Fitting a nanobody to a DUF306 domain

A phenylalanine projects from a strand of the DUF306 domain-containing protein of Hydrogenovibrio, and the starting nanobody surrounds it with side chains from both its framework and its third complementarity-determining region (CDR3). The structures described here, and all effects on binding, come from computer prediction and have not been measured at the bench.

The target sequence is: MLSMLSIAWLSACQFSPATSEAHAAELPEIHAPDEQMEKHLASHLWQLTAFFGQNIPTTGTTNLNFMPQNKSISGSAGCNRYFGSYTLHQDKLSFSQLGSTKMMCMDMTEEDAFFKRIGQVTRFKLNDDILTLFDRDMPVMQFTAQAKSNSH

The starting nanobody sequence is: EVQLVESGGGLVQPGGSLRLSCAASGFTFSSSYMSWVRQAPGKGLEWIGRIDTDGTTNYNPSLKSLVTISRDNSKNTLYLQMNSLRAEDTATYYCAKVTVGPVGTVTMDHLDYWGQGTTVTVSS

In silico complex, binder last:
């Protein structure tokens, strides 16, 4: 007797949550002090390397600079310079009071996507030289650390 | 043509005060949002604040206690009063004509035009 149903049942049983430890995953996260995290963010120029959820190419010209003295951000977005304010606590991060210069670039796709997404950010994760920004649980952008330089 | 000319910069001691002016021409000043931004040596652009057509102001929270933006529509002039100045307030200060509009789901200030800037040096 060839039991084709055995494979289907085994697959369903093997993927059952009987071995799940999901309820044990509620352990508290340990966060560095906000000041230490801000110092790390401020020590790098963050180059945008990816958009998530859509196939939007990046050019390497969009960046993000943290200035903790006045809780400010600045950088380039395509051919324009921008600025804003940030708030940071634990893994929470949000941006506000955004503004930019208004030059017409040849391709505005990256800049428009960047500004739309920067306004959606509510959280971040920082792993070594990789900064990932989130809208709640959805990653929206990823940056890679660069040596800090003057903004223009 | 739109022109914005900042003036009133110079050398000031820590704790001092300074009033910057921005003379505007080539557009309807009373119908425009206006802003001050600055750039410290080696730093990026930093927003100071915006003043709306009705005189309503919005400031960078970190600077709110130190600065006051005002406008005189009869003179087409924007002002920035700065008090209790610190060494970190050393920067070139720019006034800007601003359009406020949506980008996706957020509202952004767009600097349509800005001046040459005026330099403020706070020497300790």
């Amino acid at each position: 007797m060839l039991s084709m149903l055995s494979i289907a049942w085994l697959s369903a049983c093997q993927f059952s949550p009987a071995t799940s430890e999901a309820h044990a995953a509620e352990l508290p996260e340990i966060h560095a002090p906000d000041e230490q995290m801000e110092k790390h963010l401020a020590s790098h120029l963050w180059q945008l390397t990816a958009f998530f959820g859509q196939n939007i190419p990046t050019t390497g010209t969009t960046n993000l600079n943290f200035m903790p003295q006045n809780k400010s951000i600045s950088g380039s977005a395509g051919c324009n310079r921008y600025f804003g304010s940030y708030t940071l606590h634990q893994d929470k991060l949000s941006f506000s009071q955004l503004g930019s210069t208004k030059m017409m670039c040849m391709d505005m796709t990256e800049e428009d996507a960047f500004f739309k997404r920067i306004g959606q950010v509510t959280r971040f994760k920082l792993n070594d030289d990789i900064l990932t920004l989130f809208d709640r649980d959805m990653p929206v952008m990823q940056f890679t650390a660069q040596a800090k330089s003057n903004s223009h | 043509e739109v022109q914005l000319v900042e003036s009133g910069g110079g050398l000031v001691q820590p704790g001092g005060s300074l009033r910057l002016s921005c003379a505007a021409s080539g557009f309807t000043f009373s119908s425009s949002y206006m802003s001050w931004v600055r750039q410290a040596p080696g730093k990026g652009l930093e927003w100071i604040g915006r003043i709306d057509t009705d005189g309503t102001t919005n400031y960078n929270p970190s600077l709110k206690s130190l600065v006051t933006i005002s406008r005189d529509n009869s003179k087409n002039t924007l002002y920035l009063q700065m008090n209790s100045l610190r060494a970190e307030d050393t920067a070139t200060y720019y006034c800007a004509k601003v359009t406020v509009g949506p980008v996706g789901t957020v509202t952004m200030d767009h600097l349509d035009y800005w001046g040459q800037g005026t330099t403020v040096t706070v020497s300790s």

Residues are numbered sequentially along each chain, without an antibody numbering scheme. The phenylalanine is target Phe83, and it meets binder Val37, Leu45, Trp47 and Leu111. Nearby, CDR3 forms backbone hydrogen bonds with target Leu98 and Ser100 and reaches the helical residues Phe115 and Gly119. Each step alters the parent sequence, meaning the best design so far, and is judged against it.

The first step is L111D. In the parent sequence, binder Leu111 rests against target Phe83 and Ser100, and its backbone pairs with that of Ser100. Predicted binding is greatly reduced, and the starting design is kept. The variant cannot be placed on the target with confidence, so its contacts are unknown. A likely reason is that aspartate offers less nonpolar surface to the aromatic ring and brings a charge that is costly to remove from water.

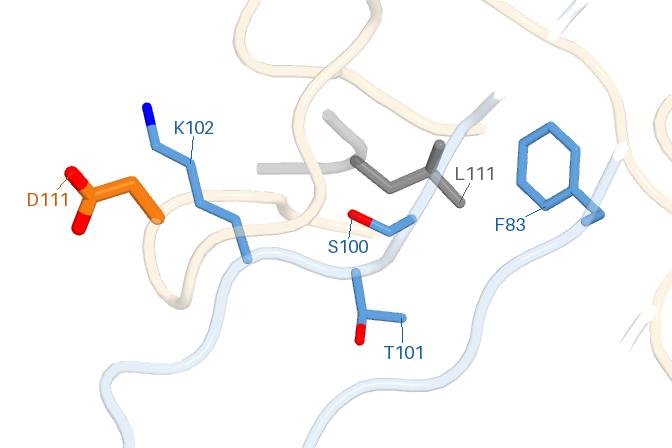
L111D laid onto the parent pose, with the old side chain in gray, the new one in orange, and target Phe83, Ser100, Thr101 and Lys102 in blue. Dashes in these pictures mark polar contacts in a single prediction; the text follows the consensus of the predictions, so the two can differ.

Step two combines two CDR3 replacements, V103T/T105S. Binder Val103 lies against target Phe115, while binder Thr105 only grazes target Gln120. The pair sharply reduces predicted binding and is discarded. No reliable arrangement of the complex emerges. Threonine has nearly the shape of valine but exchanges a methyl for a hydroxyl, which may suit Phe115 poorly, although this step cannot separate the effects of the two replacements.

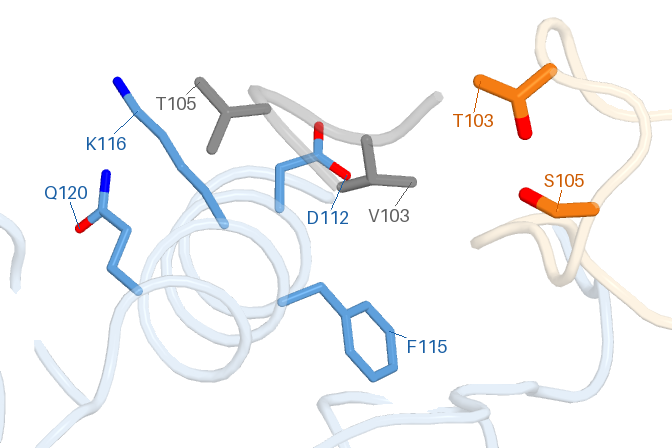
V103T/T105S laid onto the parent pose, with target Asp112, Phe115, Lys116 and Gln120.

Step three is T105N/V106I. Binder Thr105 has its marginal contact with target Gln120, and binder Val106 sits against target Gly119. Predicted binding is improved, and both replacements enter the parent sequence. Asn105 still only brushes Gln120, whereas Ile106 keeps the Gly119 contact and also reaches target Leu98. A glycine in a helix leaves room on the surface, and the longer side chain may fill it better, but the gain belongs to the pair.

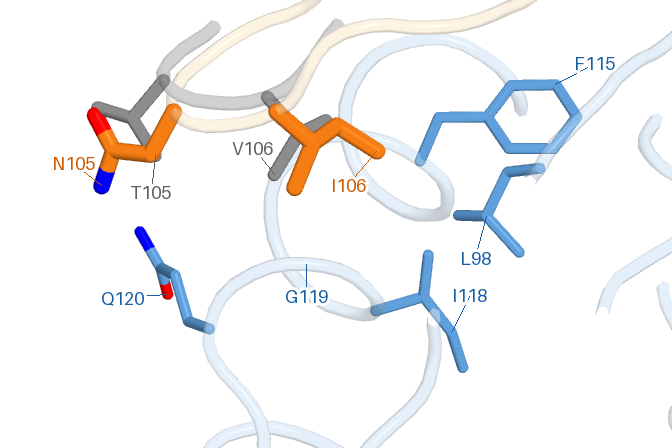
T105N/V106I beside target Leu98, Phe115, Ile118, Gly119 and Gln120.

Step four, M108V, changes a binder methionine that touches target Leu98, Gly99, Ser100 and Phe115. Predicted binding is reduced, so methionine stays. The valine variant has no dependable pose. Methionine spans the space between the target's strand and helix, and a short side chain that branches next to the backbone probably cannot do the same.

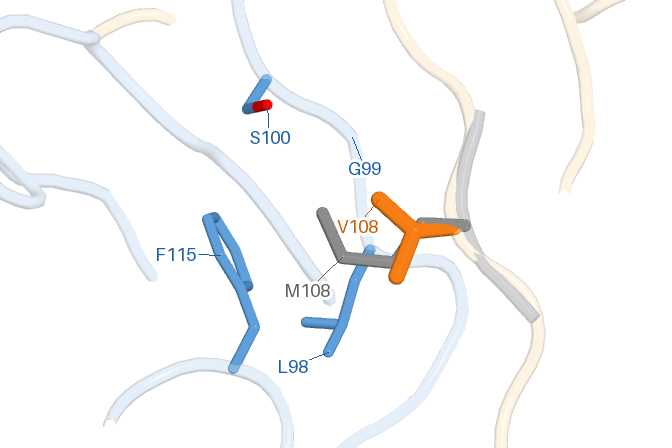
M108V with target Leu98, Gly99, Ser100 and Phe115.

Step five tries M108L at the same position, again facing target Leu98, Gly99, Ser100 and Phe115. Here predicted binding is greatly reduced, and the parent sequence stands. The placement of the nanobody is again uncertain. Leucine is close to methionine in size and is also nonpolar, so the result suggests that shape matters: a flexible, unbranched chain may fit where a forked one does not.

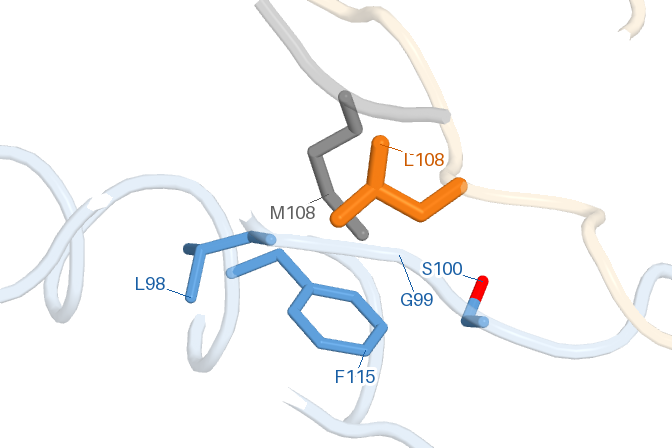
M108L laid onto the parent pose, with target Leu98, Gly99, Ser100 and Phe115.

Step six moves to CDR2 with N58T. Binder Asn58 makes only glancing contact with target Gln97. Predicted binding is essentially unchanged, and the replacement is not kept. Thr58 has no persistent contact with the target, which suggests that the original touch contributes little.

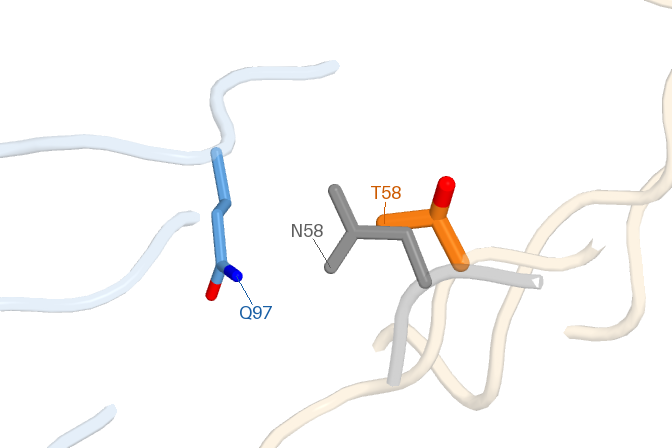
N58T near target Gln97.

In step seven, T107L replaces a CDR3 threonine that lies just within reach of target Leu98. This leaves predicted binding about the same, and Thr107 remains. Leucine likewise only skims Leu98. Extra nonpolar surface generally helps when it becomes buried, and this position seems to offer little chance of that.

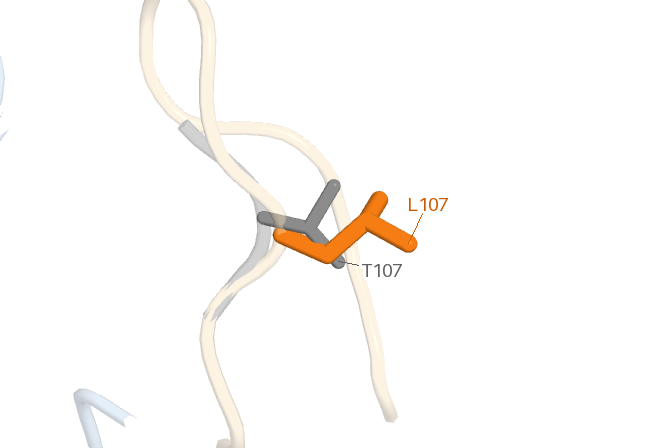
T107L, with no target residue close enough to be drawn.

Step eight is V103D, at the binder valine that leans on target Phe115. A large reduction in predicted binding follows, and valine is retained. The prediction does not settle on a trustworthy complex. Aspartate would put a charge against an aromatic ring, with the acidic target residues Glu111 and Asp112 nearby. Together with step two, this is consistent with a need for a nonpolar side chain here.

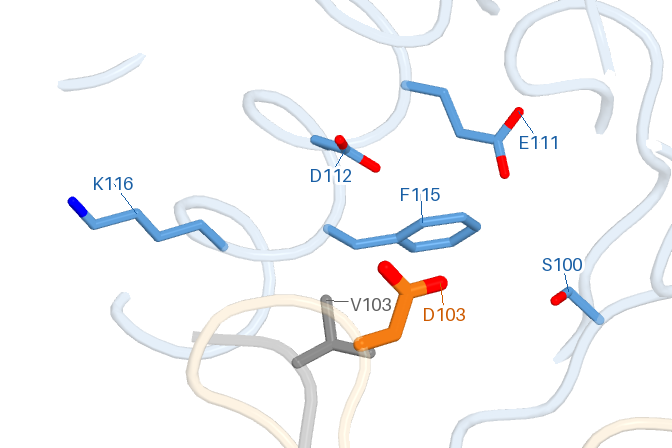
V103D with target Ser100, Glu111, Asp112, Phe115 and Lys116.

Step nine, H110F, exchanges one ring for another where binder His110 lies against target Lys102. Predicted binding is improved, and Phe110 joins the parent sequence. The new residue contacts the same lysine. Lysine has a hydrocarbon stem and a positive tip, and a phenyl ring can interact favorably with either, so the gain may reflect a better match to an existing partner.

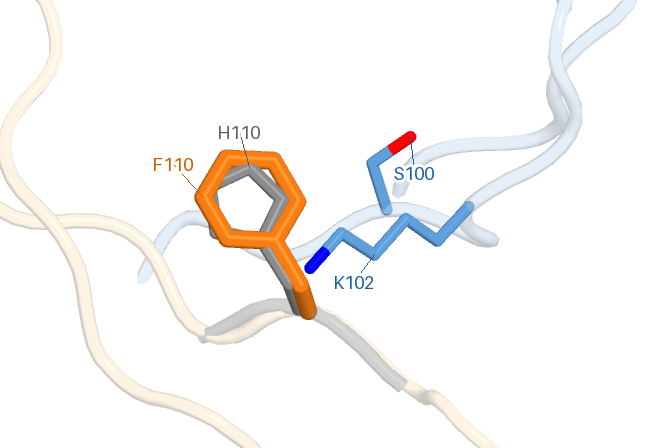
H110F beside target Ser100 and Lys102.

Step ten is D109H. Binder Asp109 uses its backbone to form hydrogen bonds with the backbones of target Leu98 and Ser100. Predicted binding is strongly reduced, and aspartate stays. Yet His109 preserves that pairing and adds a hydrogen bond to the Leu98 backbone, while binder Leu111 gains contact with target Ser100 relative to the current parent. These contacts do not explain the loss. Aspartate might help to hold the loop in shape, but that is conjecture.

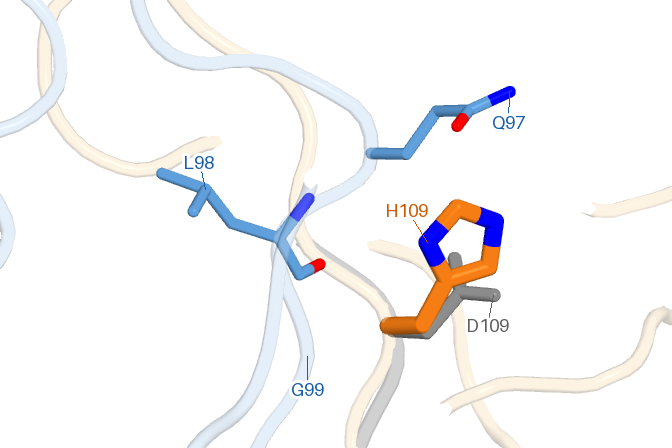
D109H with target Gln97, Leu98 and Gly99.

Step eleven, I106V, restores the starting residue at binder position 106. In the model of the current parent sequence, Ile106 rests on target Gly119. Predicted binding is effectively unchanged, and isoleucine is carried on. Valine makes the same Gly119 contact. The extra carbon therefore appears dispensable in this background, a reason for caution in crediting isoleucine with the gain at step three.

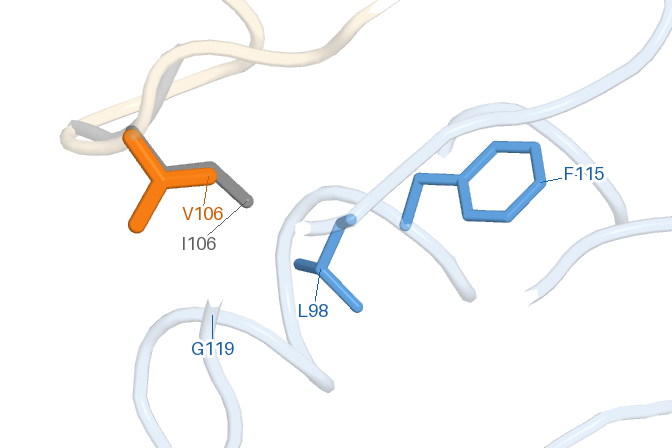
I106V with target Leu98, Phe115 and Gly119.

Step twelve is G101T, at a CDR3 glycine that has no lasting contact with the target. The replacement improves predicted binding and becomes part of the parent sequence. Binder Thr101 has no consistent target partner either, so direct contacts do not account for the gain. Threonine allows fewer backbone conformations than glycine and may steady the loop in a useful shape.

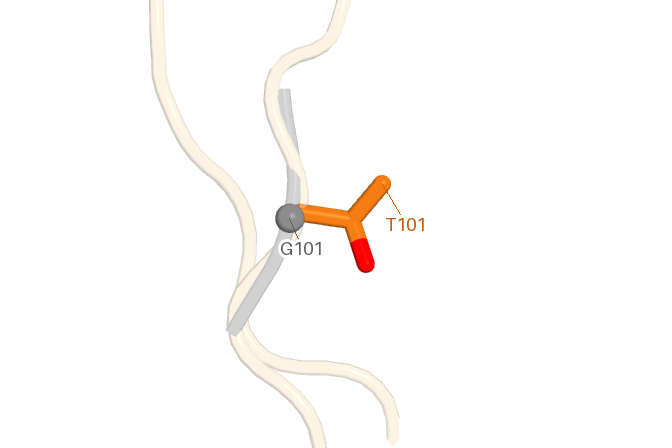
G101T in the binder, with no target residue near enough to be shown.

Step thirteen replaces another CDR3 glycine, with G104R. Binder Gly104 scarcely reaches target Lys116. Predicted binding is reduced, and glycine is kept. Arg104 lies against Lys116, making a fuller contact but bringing two positive side chains together. Repulsion is one plausible cause, and the loop may also need glycine's flexibility at this point.

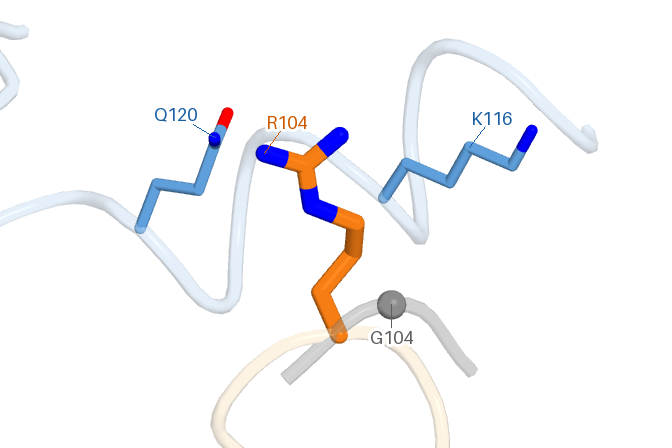
G104R near target Lys116 and Gln120.

Step fourteen is M108N. In the current parent sequence, binder Met108 nestles among target Leu98, Gly99 and Phe115. Predicted binding is greatly reduced, so the replacement is dropped. No convincing pose is found for it. Asparagine is shorter than methionine and polar, probably a poor match for this largely nonpolar patch. Like valine and leucine, it also lacks methionine's slender, unbranched reach.

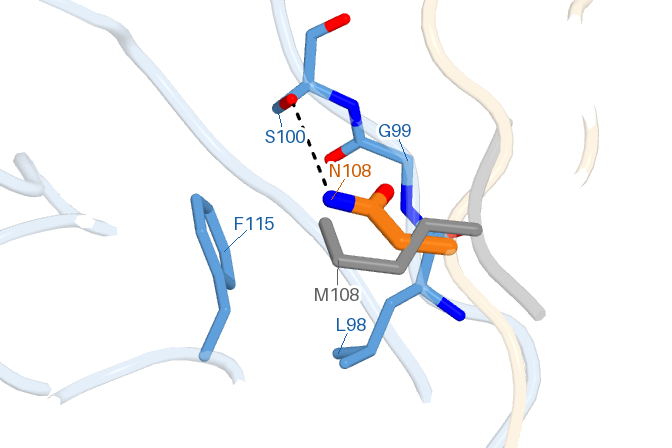
M108N with target Leu98, Gly99, Ser100 and Phe115.

Step fifteen makes the double replacement N105G/F110I. Binder Asn105 lightly touches target Gly119 and Gln120, and binder Phe110 now lies against target Ser100 as well as Lys102. Together the replacements reduce predicted binding, and neither is adopted. Gly105 has no stable contact, and Ile110 retains only Lys102. Binder Met108 and Leu111 pick up contact with target Ser100, while binder Glu46 no longer presses against target Ser72. Loss of the aromatic ring, a looser loop, or both could be responsible.

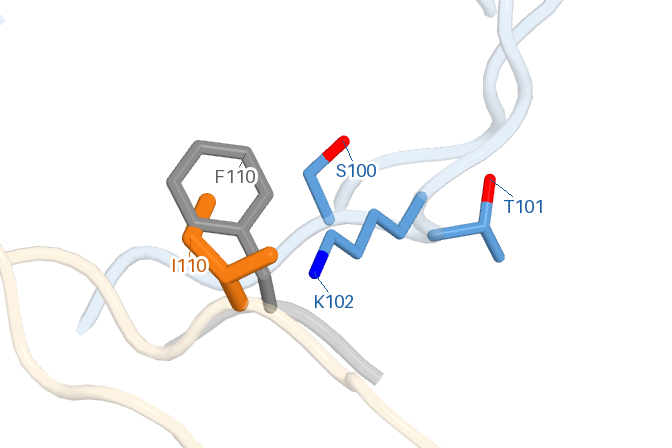
The F110I replacement with target Ser100, Thr101 and Lys102.

Step sixteen, F110N, alters only the binder phenylalanine that covers target Ser100 and Lys102. The result is a large reduction in predicted binding, and Phe110 stays. Asn110 touches Lys102 alone. New backbone hydrogen bonds link binder Asn105 to target Gly119 and binder Leu111 to target Lys102, and Leu111 also settles against Ser100. Binder Glu46, however, loses its hydrogen bond and other contact with target Ser72. Of the residues tried at position 110, phenylalanine fares best, which suggests that a broad nonpolar ring is worth more than these added bonds.

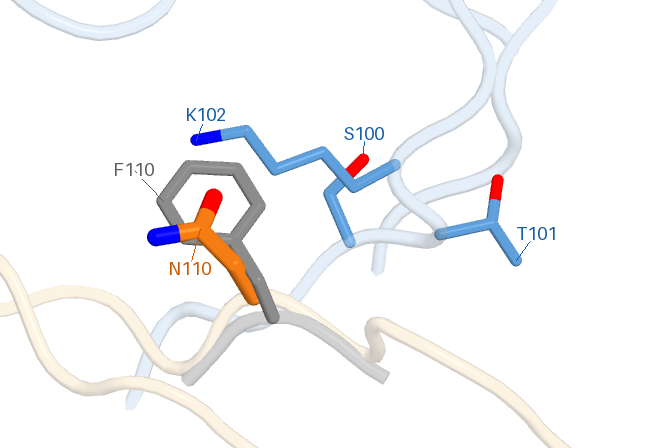
F110N with target Ser100, Thr101 and Lys102.

Step seventeen is I106L. In the present parent model, binder Ile106 contacts both target Leu98 and Gly119. Predicted binding is about unchanged, and the parent sequence keeps isoleucine. Leu106 meets the same two residues. Since valine also serves, this position seems to accept aliphatic side chains of several shapes.

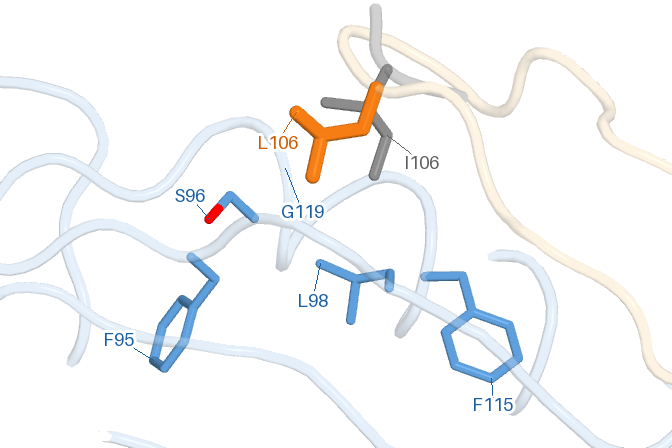
I106L with target Phe95, Ser96, Leu98, Phe115 and Gly119.

The best design overall is the parent sequence established at step twelve, which carries G101T/T105N/V106I/H110F. Its predicted binding is greatly improved over the start, and its interface is modelled with confidence.

The final sequence is: EVQLVESGGGLVQPGGSLRLSCAASGFTFSSSYMSWVRQAPGKGLEWIGRIDTDGTTNYNPSLKSLVTISRDNSKNTLYLQMNSLRAEDTATYYCAKVTVTPVGNITMDFLDYWGQGTTVTVSS

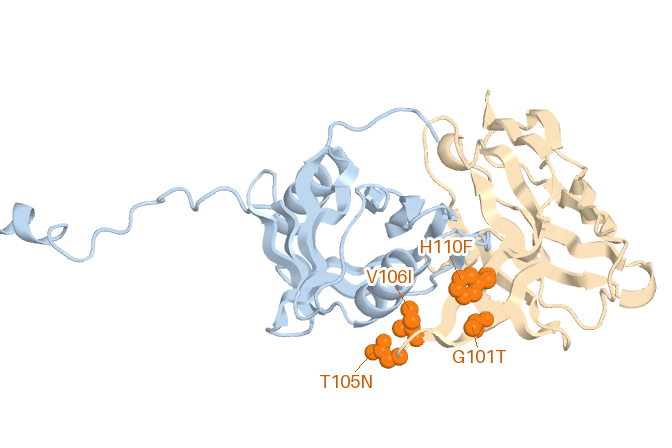
The whole final complex, with the target in pale blue, the binder in pale orange, and the side chains that differ from the start as orange spheres.

For this target, the predictions favor a binder that uses framework and CDR3 together. Binder Val37, Leu45, Trp47 and Leu111 enclose target Phe83 in nonpolar surface, and binder Trp114 lies against target Thr101. Around them, binder Gln39 forms a hydrogen bond with target Arg81, binder Glu46 with target Asn70 and Ser72, binder Ser62 with target Asn70, and binder Glu88 with target Gln69. No step varies the framework, so its role rests on modelled contacts alone.

Within CDR3, the predictions favor nonpolar Val103 against target Phe115, unbranched Met108 between target Leu98 and Phe115, and aromatic Phe110 against target Lys102. Binder positions 109 and 111 pair with the target backbone, and their side chains matter too, with aspartate preferred to histidine at 109 and leucine to aspartate at 111. Position 106 accepts valine, isoleucine or leucine, threonine is preferred to glycine at 101, and the peripheral positions 107 and, in CDR2, 58 are indifferent to the replacements tried. The predictions argue against negative charge beside either target phenylalanine, short or branched side chains at 108, a small polar residue at 110, and arginine next to target Lys116.